# Designing an antibody Fv against vitellogenin-1

The target was vitellogenin-1 (vit-1) from Caenorhabditis elegans: SVCKVQKNQIRTFDDVLYNTPLTTCYSLIAKDCSEEPTFAVLSKKTEKNSEEMIIKVIRGEQEIVAQLQNEEIRVKVDGKKILSEDYSAHQIERLGESDIVIELPEGEVRFDGYTIKTQLPSYSRKNQLCGLCGNNDDESTNEFYTSDNTETKDIEEFHRSYLLKNEECE

The starting Fv, numbered sequentially along each chain: VH: EVQLVQSGAEVKKPGSSVKVSCKASGGTFSTYAISWVRQAPGQGLEWMGVIIPIFGKANYAQKFQGRVTITADESTSTAYMELSSLRSEDTAVYYCARGPTWKTSFDYWGQGTLVTVSS VL: NFMLTQPHSVSESPGKTVTISCTRSSGSIASNFVQWYQQRPGSAPTTVIYEDYQRPSGVPDRFSGSIDSSSNSASLTISGLKTEDEADYYCQSYDSSNRYWVFGGGTKLTVL

Co-folded model of the target and the binder:
Amino acid sequence: SVCKVQKNQIRTFDDVLYNTPLTTCYSLIAKDCSEEPTFAVLSKKTEKNSEEMIIKVIRGEQEIVAQLQNEEIRVKVDGKKILSEDYSAHQIERLGESDIVIELPEGEVRFDGYTIKTQLPSYSRKNQLCGLCGNNDDESTNEFYTSDNTETKDIEEFHRSYLLKNEECE
Amino acid sequence: EVQLVQSGAEVKKPGSSVKVSCKASGGTFSTYAISWVRQAPGQGLEWMGVIIPIFGKANYAQKFQGRVTITADESTSTAYMELSSLRSEDTAVYYCARGPTWKTSFDYWGQGTLVTVSS
Amino acid sequence: NFMLTQPHSVSESPGKTVTISCTRSSGSIASNFVQWYQQRPGSAPTTVIYEDYQRPSGVPDRFSGSIDSSSNSASLTISGLKTEDEADYYCQSYDSSNRYWVFGGGTKLTVL
Repeated sequence: SVCKVQKNQIRTFDDVLYNTPLTTCYSLIAKDCSEEPTFAVLSKKTEKNSEEMIIKVIRGEQEIVAQLQNEEIRVKVDGKKILSEDYSAHQIERLGESDIVIELPEGEVRFDGYTIKTQLPSYSRKNQLCGLCGNNDDESTNEFYTSDNTETKDIEEFHRSYLLKNEECE
Repeated sequence: EVQLVQSGAEVKKPGSSVKVSCKASGGTFSTYAISWVRQAPGQGLEWMGVIIPIFGKANYAQKFQGRVTITADESTSTAYMELSSLRSEDTAVYYCARGPTWKTSFDYWGQGTLVTVSS
Repeated sequence: NFMLTQPHSVSESPGKTVTISCTRSSGSIASNFVQWYQQRPGSAPTTVIYEDYQRPSGVPDRFSGSIDSSSNSASLTISGLKTEDEADYYCQSYDSSNRYWVFGGGTKLTVL
């Protein structure tokens, strides 16, 4: 299954397409919401009206932040900028100047500054995923569960439940 | 501005538990790492563990594994540290501290909570 | 796991320069960032150096950090000492192998 975030749209793991107005506040894109979480993927826009995003991936002990800067991907692992020759030591692969793959325990995240693709096995973590990418249950009609596990057909309510709003962002 | 405000001082008996709270305001809570650090009277700083609230899983120093539980409530922007099976040597000031990742600096510290364990 | 060793105390006169060392017992000091915290009596610690060399906003440029790979140590240097610099200073670094934060034992700086 692949979840794609691009151009203010999300195509979920269950192939549901909807508009999401990502903001300069982080939103939870996809997370292992089991009793033993293994990863989380978050994203925010660099500016209110931009299609450019910053991605944050929490993976085990590591926190990886990536963004496009001067047409080149800048990667920080645990706050420290790393160079492309060190990417493999952190299970990151550079595919081009602005295109990287970050390994997950059972999948990967591909990011180029404008598109986030989260790929997981189709059978993996059914009903245990949460976030804007849905729960990966092979049902397109029930993946709008808010962060408190309440079913909704209101896209704005769904999005608000995964938005990490604070005084420093809009 | 970012503030971390901790619960008040406590006096506890050996064998009991204490739960200290740390309420964040004025900044990001869910994606920042919240660590707990203690300082016994006249002693240095000792790291106890950390949580990133959105991730939901805490990591603990080996010394405290099994006795400490660190949790977070995103809806109230509050982190908690509970230390069980208290002993007199657990008498210390307990600090919460925030950082952008769990492997980098702390940028803000709470005011500290004195926990006194006496028989 | 590793230890960070600091001198127990240092002293120096106002206007002079002092350097506080922080030596890592095993593994490379350069493997993880080093932070420095200042703690005045009765107060919570505050950060004076992070990521080896960086100063938070509001920390004077007379505070500087350095890394010496040959001695496997970090240093905090305070030039133009002022009486207000009298405090305890702690270095800190992450131990990736054992997944926890290591603090140095602390250094009491006295400004005479």

Structures and outcomes alike were computed, so prediction rather than an assay decided each verdict.

## The CDR3 loops

With VH W102Y/K103R in place, the first design matched the starting reference, and both were predicted to bind poorly. These CDR-H3 substitutions exchanged one aromatic for another and one positive charge for another. Neither Fv could be placed reliably on the target, so there were no contacts to compare, and the start remained the reference.

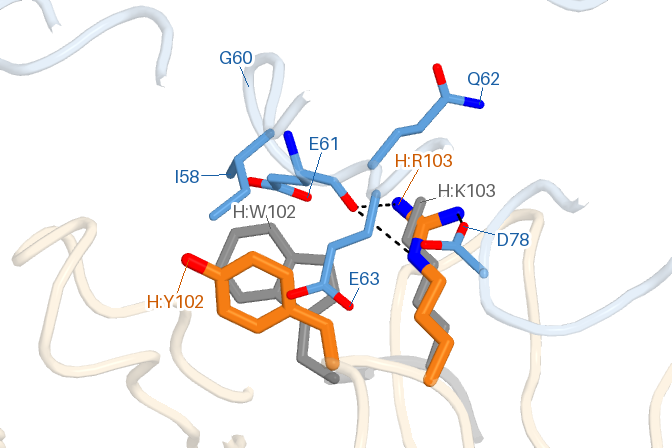
VH W102Y/K103R with target I58, E61, E63 and D78, showing old side chains in gray, new ones in orange and target residues in blue. These views use one predicted model apiece and draw its polar contacts as dashes; the discussion ignores those that don't recur across predictions.

Put simply, VH T101N with VL R99H was predicted to make the binder stick far more tightly. A defined pose emerged, with VH N101 in CDR-H3 resting against target D78 and VL H99 in CDR-L3 touching and hydrogen-bonding to target E61. Compact hydrogen-bond donors plausibly suited these acidic loop residues, although the two substitutions came together and neither could take the credit alone. This design became the reference.

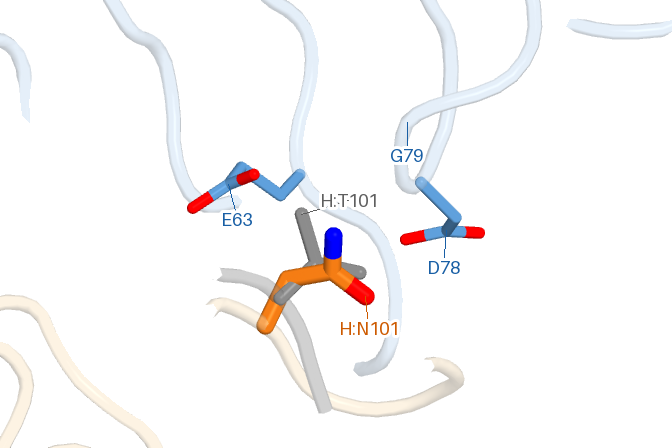
VH T101N with target E63, D78 and G79.

## The heavy-chain loops

The predicted affinity conferred by VH T31I/I52R trailed that of the reference by a wide margin. VH T31 in CDR-H1 had only brushed target L42, K56, E63 and L164, while VH I52 in CDR-H2 had grazed target I58. Afterwards the binding mode was uncertain. A long, charged arginine may have been a poor neighbor for a hydrophobic strand residue, but the loss of the threonine hydroxyl could also have mattered. Both substitutions were dropped.

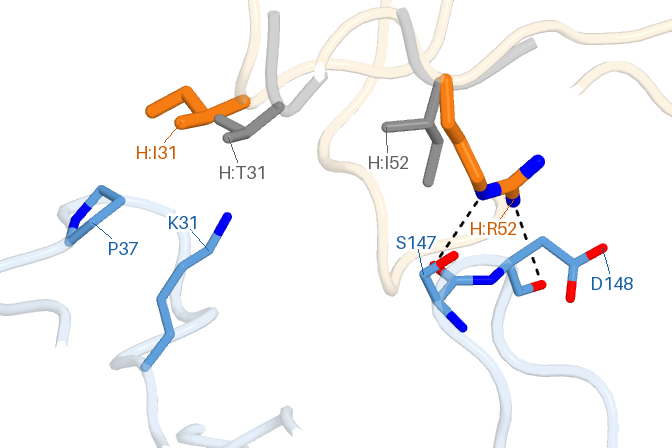
VH T31I/I52R with target K31, P37, S147 and D148, the old binder overlaid on the new pose.

With VH K103R alone in place, the binder was predicted to underperform the reference badly. The lysine had lain against target D78 and formed a salt bridge with it, whereas the arginine design had no dependable pose. Since both residues are positive, the likely problem was fitting a broad guanidinium group where a small amine had sat. Lysine stayed.

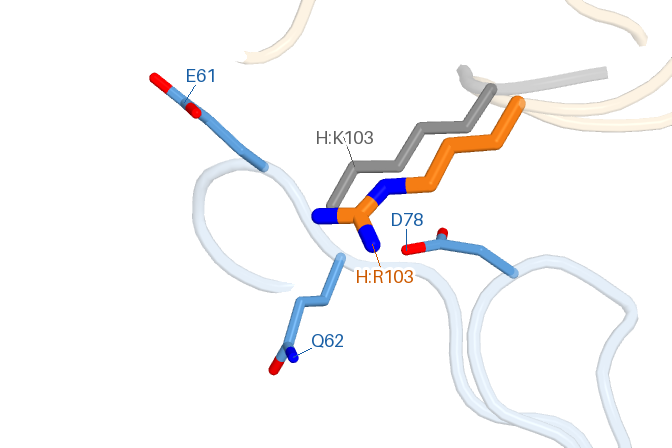
VH K103R with target E61, Q62 and D78.

In short, VH I54V tightened predicted binding. This CDR-H2 residue kept its backbone hydrogen bond to target K31 and its packing against target L42 and L164, while giving up target L28. Valine preserved the branched, nonpolar character that suits a leucine patch, but the contacts did not explain why it did better. The design became the new reference.

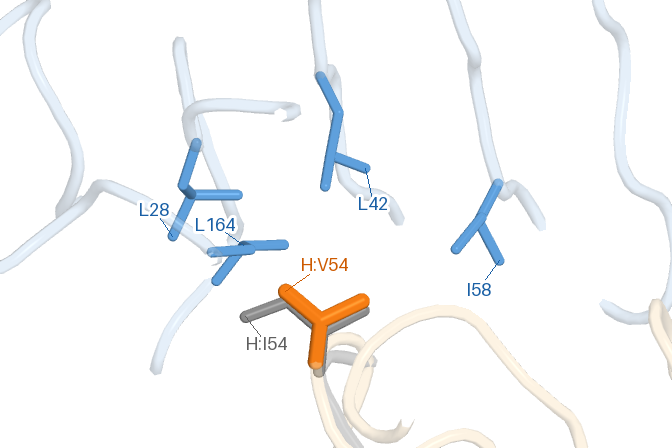
VH I54V with target L28, L42, I58 and L164.

The affinity computed for VH T28Y/I52R fell far below that of the reference. VH T28 in CDR-H1 had hydrogen-bonded to target N166, and VH I52 had lightly touched target I58. With bulkier residues at both sites, the Fv no longer settled into a trustworthy orientation. Crowding was one possible cause, and neither substitution was kept.

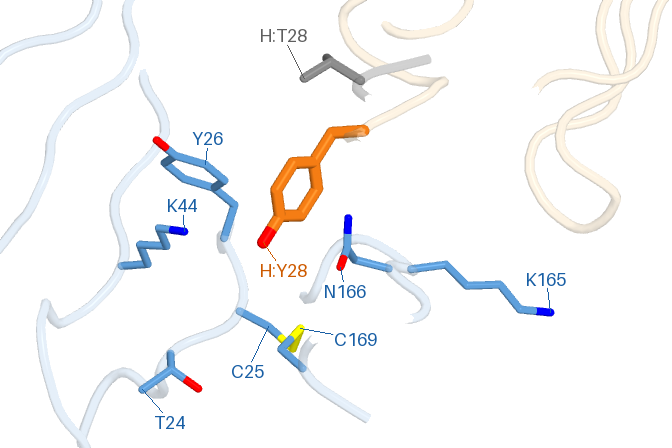
VH T28Y with target Y26, K165 and N166, the old binder overlaid on the new pose.

## CDR-H2, CDR-H3 and neighboring CDR-L1

With VH A33V/V54I/W102Y and VL F33Y in place, the modelled binder greatly underperformed the reference. VH W102 had packed against target I58, G60 and E61 and hydrogen-bonded to the E61 backbone; the smaller tyrosine kept only the E61 packing. VH I54 held on to target K31 and L42 but not L164. VL Y33 just reached target K80, where phenylalanine had made no lasting contact, and VH position 33 had no regular partner before or after.

Elsewhere, VH G26 and G27 gained backbone hydrogen bonds to target E167 and N166, and VH T28 traded its bond to N166 for packing against target Y26. VH F55 lost its backbone bond to target K31 and its contact with target T38. The damage seemed spread across the interface, and the design was set aside.

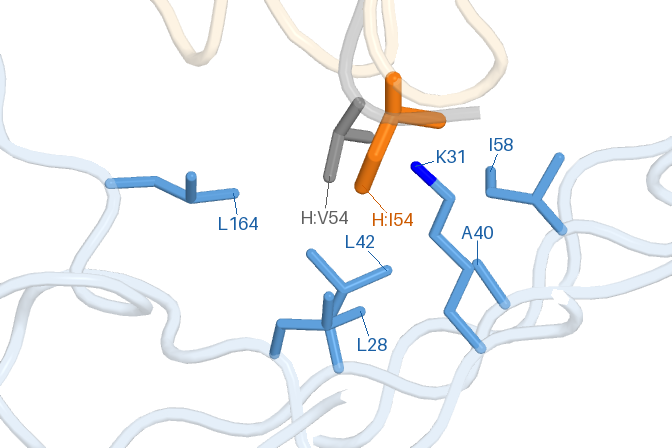
VH V54I with target L28, K31, L42 and L164.

Put plainly, VH I52R/W102Y with VL F33Y was predicted to make the binder stick far less tightly. No credible pose remained. The design had replaced both the isoleucine beside target I58 and the tryptophan spanning target I58, G60 and E61, so the blame could not be pinned on one site. The reference was unchanged.

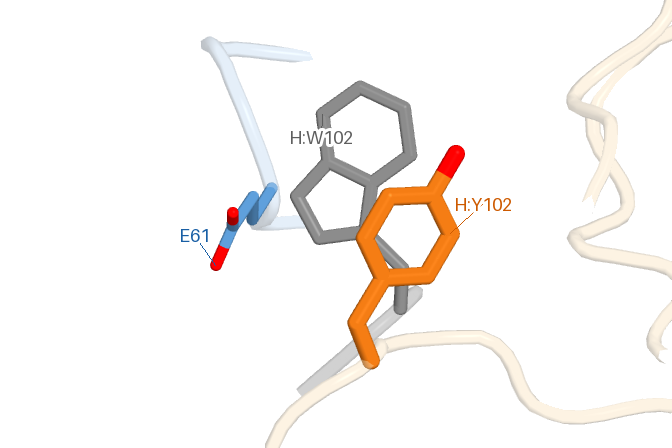
VH W102Y with target E61, the old binder overlaid on the new pose.

The expected affinity with VH I52R and VL F33Y lagged far behind that of the reference. Retaining VH W102 did not rescue the pose. As VL F33 had made no persistent contact, suspicion fell on the arginine replacing a nonpolar neighbor of target I58, though this pair did not isolate it. Both substitutions were discarded.

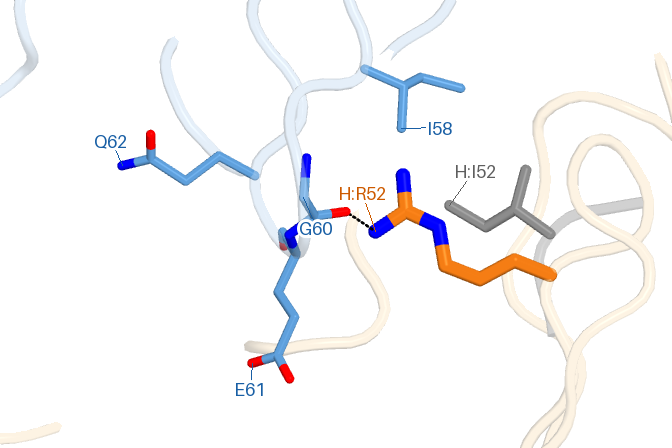
VH I52R with target I58, G60, E61 and Q62.

With VH V54I/W102Y/S105A and VL F33Y in place, the binder was predicted to outperform the reference. The restored VH I54 packed against all three target leucines, L28, L42 and L164, and kept its backbone bond to target K31. VH Y102 again retained only the packing against target E61, and VL Y33 skimmed target K80. However, E61 gained hydrogen bonds from VH N59 and VL Y94, plus packing from VH K103, which may have outweighed the lost tryptophan contacts.

Neither serine nor alanine at VH 105 engaged the target consistently. Yet this design differed from the earlier four-substitution design only in carrying VH S105A and lacking VH A33V, suggesting that residues away from the contact surface governed how the loops sat. All four substitutions were carried into the new reference.

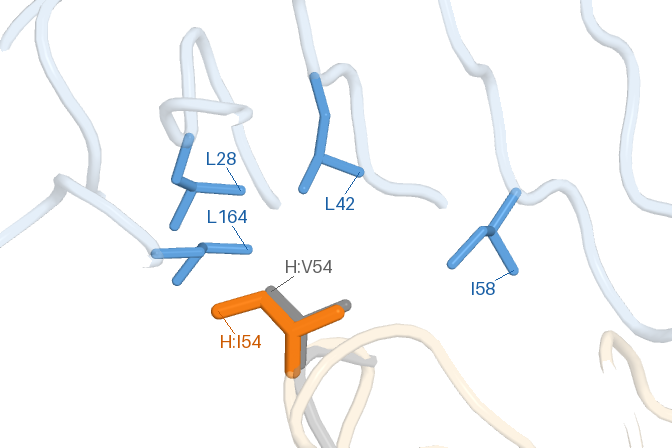
VH V54I with target L28, L42, I58 and L164.

## CDR-H1 and positions around the contact surface

Simply put, VH T28Y/I52R on this background loosened predicted binding. This time there was a pose, though a shifted one. VH Y28 kept threonine's hydrogen bond to target N166, added one to the backbone of target Y26, and packed against Y26, L164 and N166. VH R52 pressed on target I58, which isoleucine had only grazed, and bonded to the backbone of target G60.

Further contacts appeared at VH G26, T31 and S75, but VH I54 lost target L28 and L164, and VH F55 lost its bond to target K31. The new interactions apparently did not repay the disturbance to CDR-H2, and the reference stood.

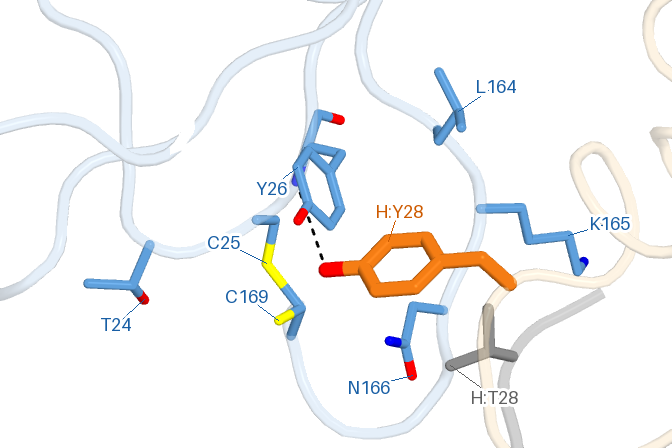
VH T28Y with target Y26, L164 and N166.

The modelled affinity conferred by VH A33V/G99S trailed that of the reference. Neither position had a stable target contact before or after. VH E1, G26 and G27 gained backbone hydrogen bonds to the target loop from N166 to E168, while VH I54 again lost target L28 and L164 and VH F55 lost its bond to target K31. Extra bulk within CDR-H1 or CDR-H3 may have tilted the Fv. The pair was not retained.

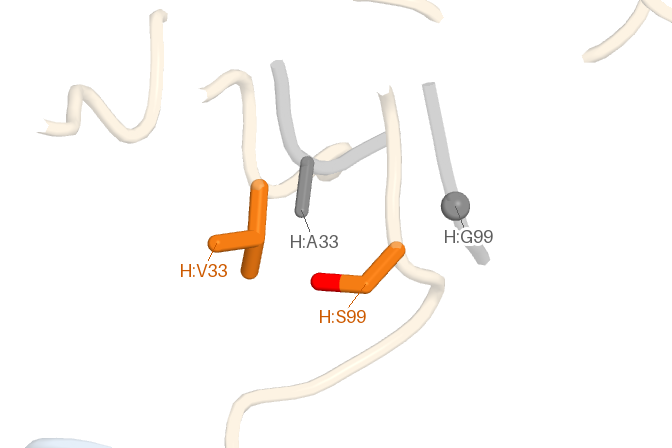
VH A33V/G99S, with no target residue near enough to draw.

With VL Y100G in place, the binder fell far short of the reference in predicted binding. This CDR-L3 position had no sustained target contact as either residue, yet VH I54 lost target L42 and L164, and the bond from VH F55 to target K31 disappeared. VH N101 gained a bond to the backbone of target D78, but VH E1 came close to the like charges of target E167 and E168. The tyrosine probably supported the surrounding loops in a way flexible glycine could not, and it was kept.

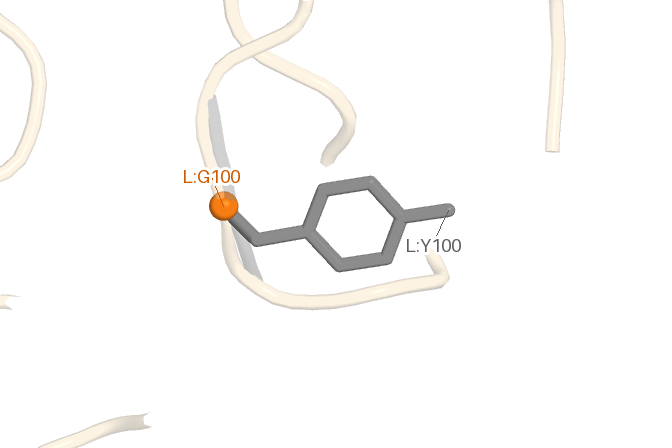
VL Y100G, with no target residue close enough to show.

In brief, VH G99S with VL N32D probably made the binder stick less tightly, though this prediction carried some doubt. Neither site touched the target regularly in either form. VL Y33 settled against target K80, while VL Y94 lost its hydrogen bond to target E61, perhaps through an indirect rearrangement of the light-chain loops. The reference was retained.

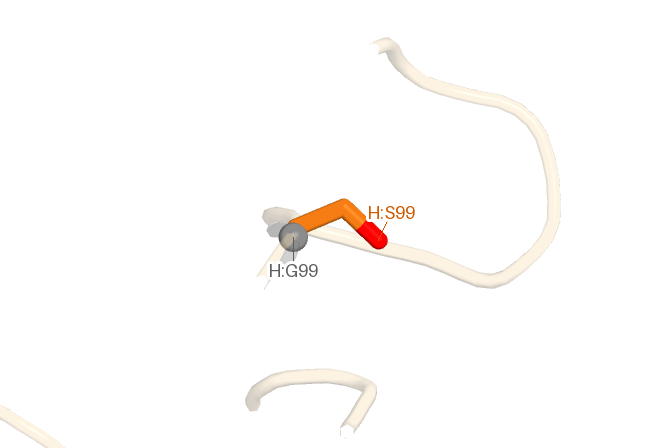
VH G99S, with no target residue near enough to appear.

## The whole interface

The best design overall carried VH T101N/W102Y/S105A and VL F33Y/R99H, with VH position 54 back at its original isoleucine. It was predicted to bind far better than the start, with moderate confidence in its interface.

Its sequence: VH: EVQLVQSGAEVKKPGSSVKVSCKASGGTFSTYAISWVRQAPGQGLEWMGVIIPIFGKANYAQKFQGRVTITADESTSTAYMELSSLRSEDTAVYYCARGPNYKTAFDYWGQGTLVTVSS VL: NFMLTQPHSVSESPGKTVTISCTRSSGSIASNYVQWYQQRPGSAPTTVIYEDYQRPSGVPDRFSGSIDSSSNSASLTISGLKTEDEADYYCQSYDSSNHYWVFGGGTKLTVL

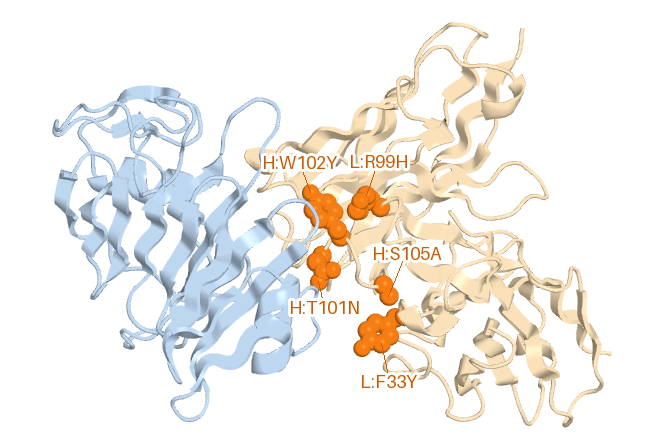
The final complex, with the target in pale blue, the binder in pale orange and side chains that differ from the start as orange spheres.

The predictions favored a hydrophobic CDR-H2 paired with polar contacts to the target's acidic residues. VH 54 suited a branched aliphatic side chain, isoleucine or valine depending on background, against the target's leucine patch. Aromatic VH F55 covered target P37, T38, F39, I58 and G60, and both positions bonded to target K31 through their backbones. Nearby, small polar VH T28 bonded to target N166, and VH S30 rested on target L164.

On the acidic side, the favored arrangement surrounded target E61 with hydrogen-bond donors at VH N59, VL Y94 and VL H99, and with an aromatic ring at VH 102. VH N101 bonded to target E63 and lay against target D78, whose preferred salt-bridge partner was lysine at VH 103.

The predictions disfavored arginine at VH 103, glycine at VL 100, and every combination containing VH I52R, A33V or G99S, although those three were never tried alone. They also argued against trading the CDR-H2 contacts for extra hydrogen bonds to the target loop from N166 to E168.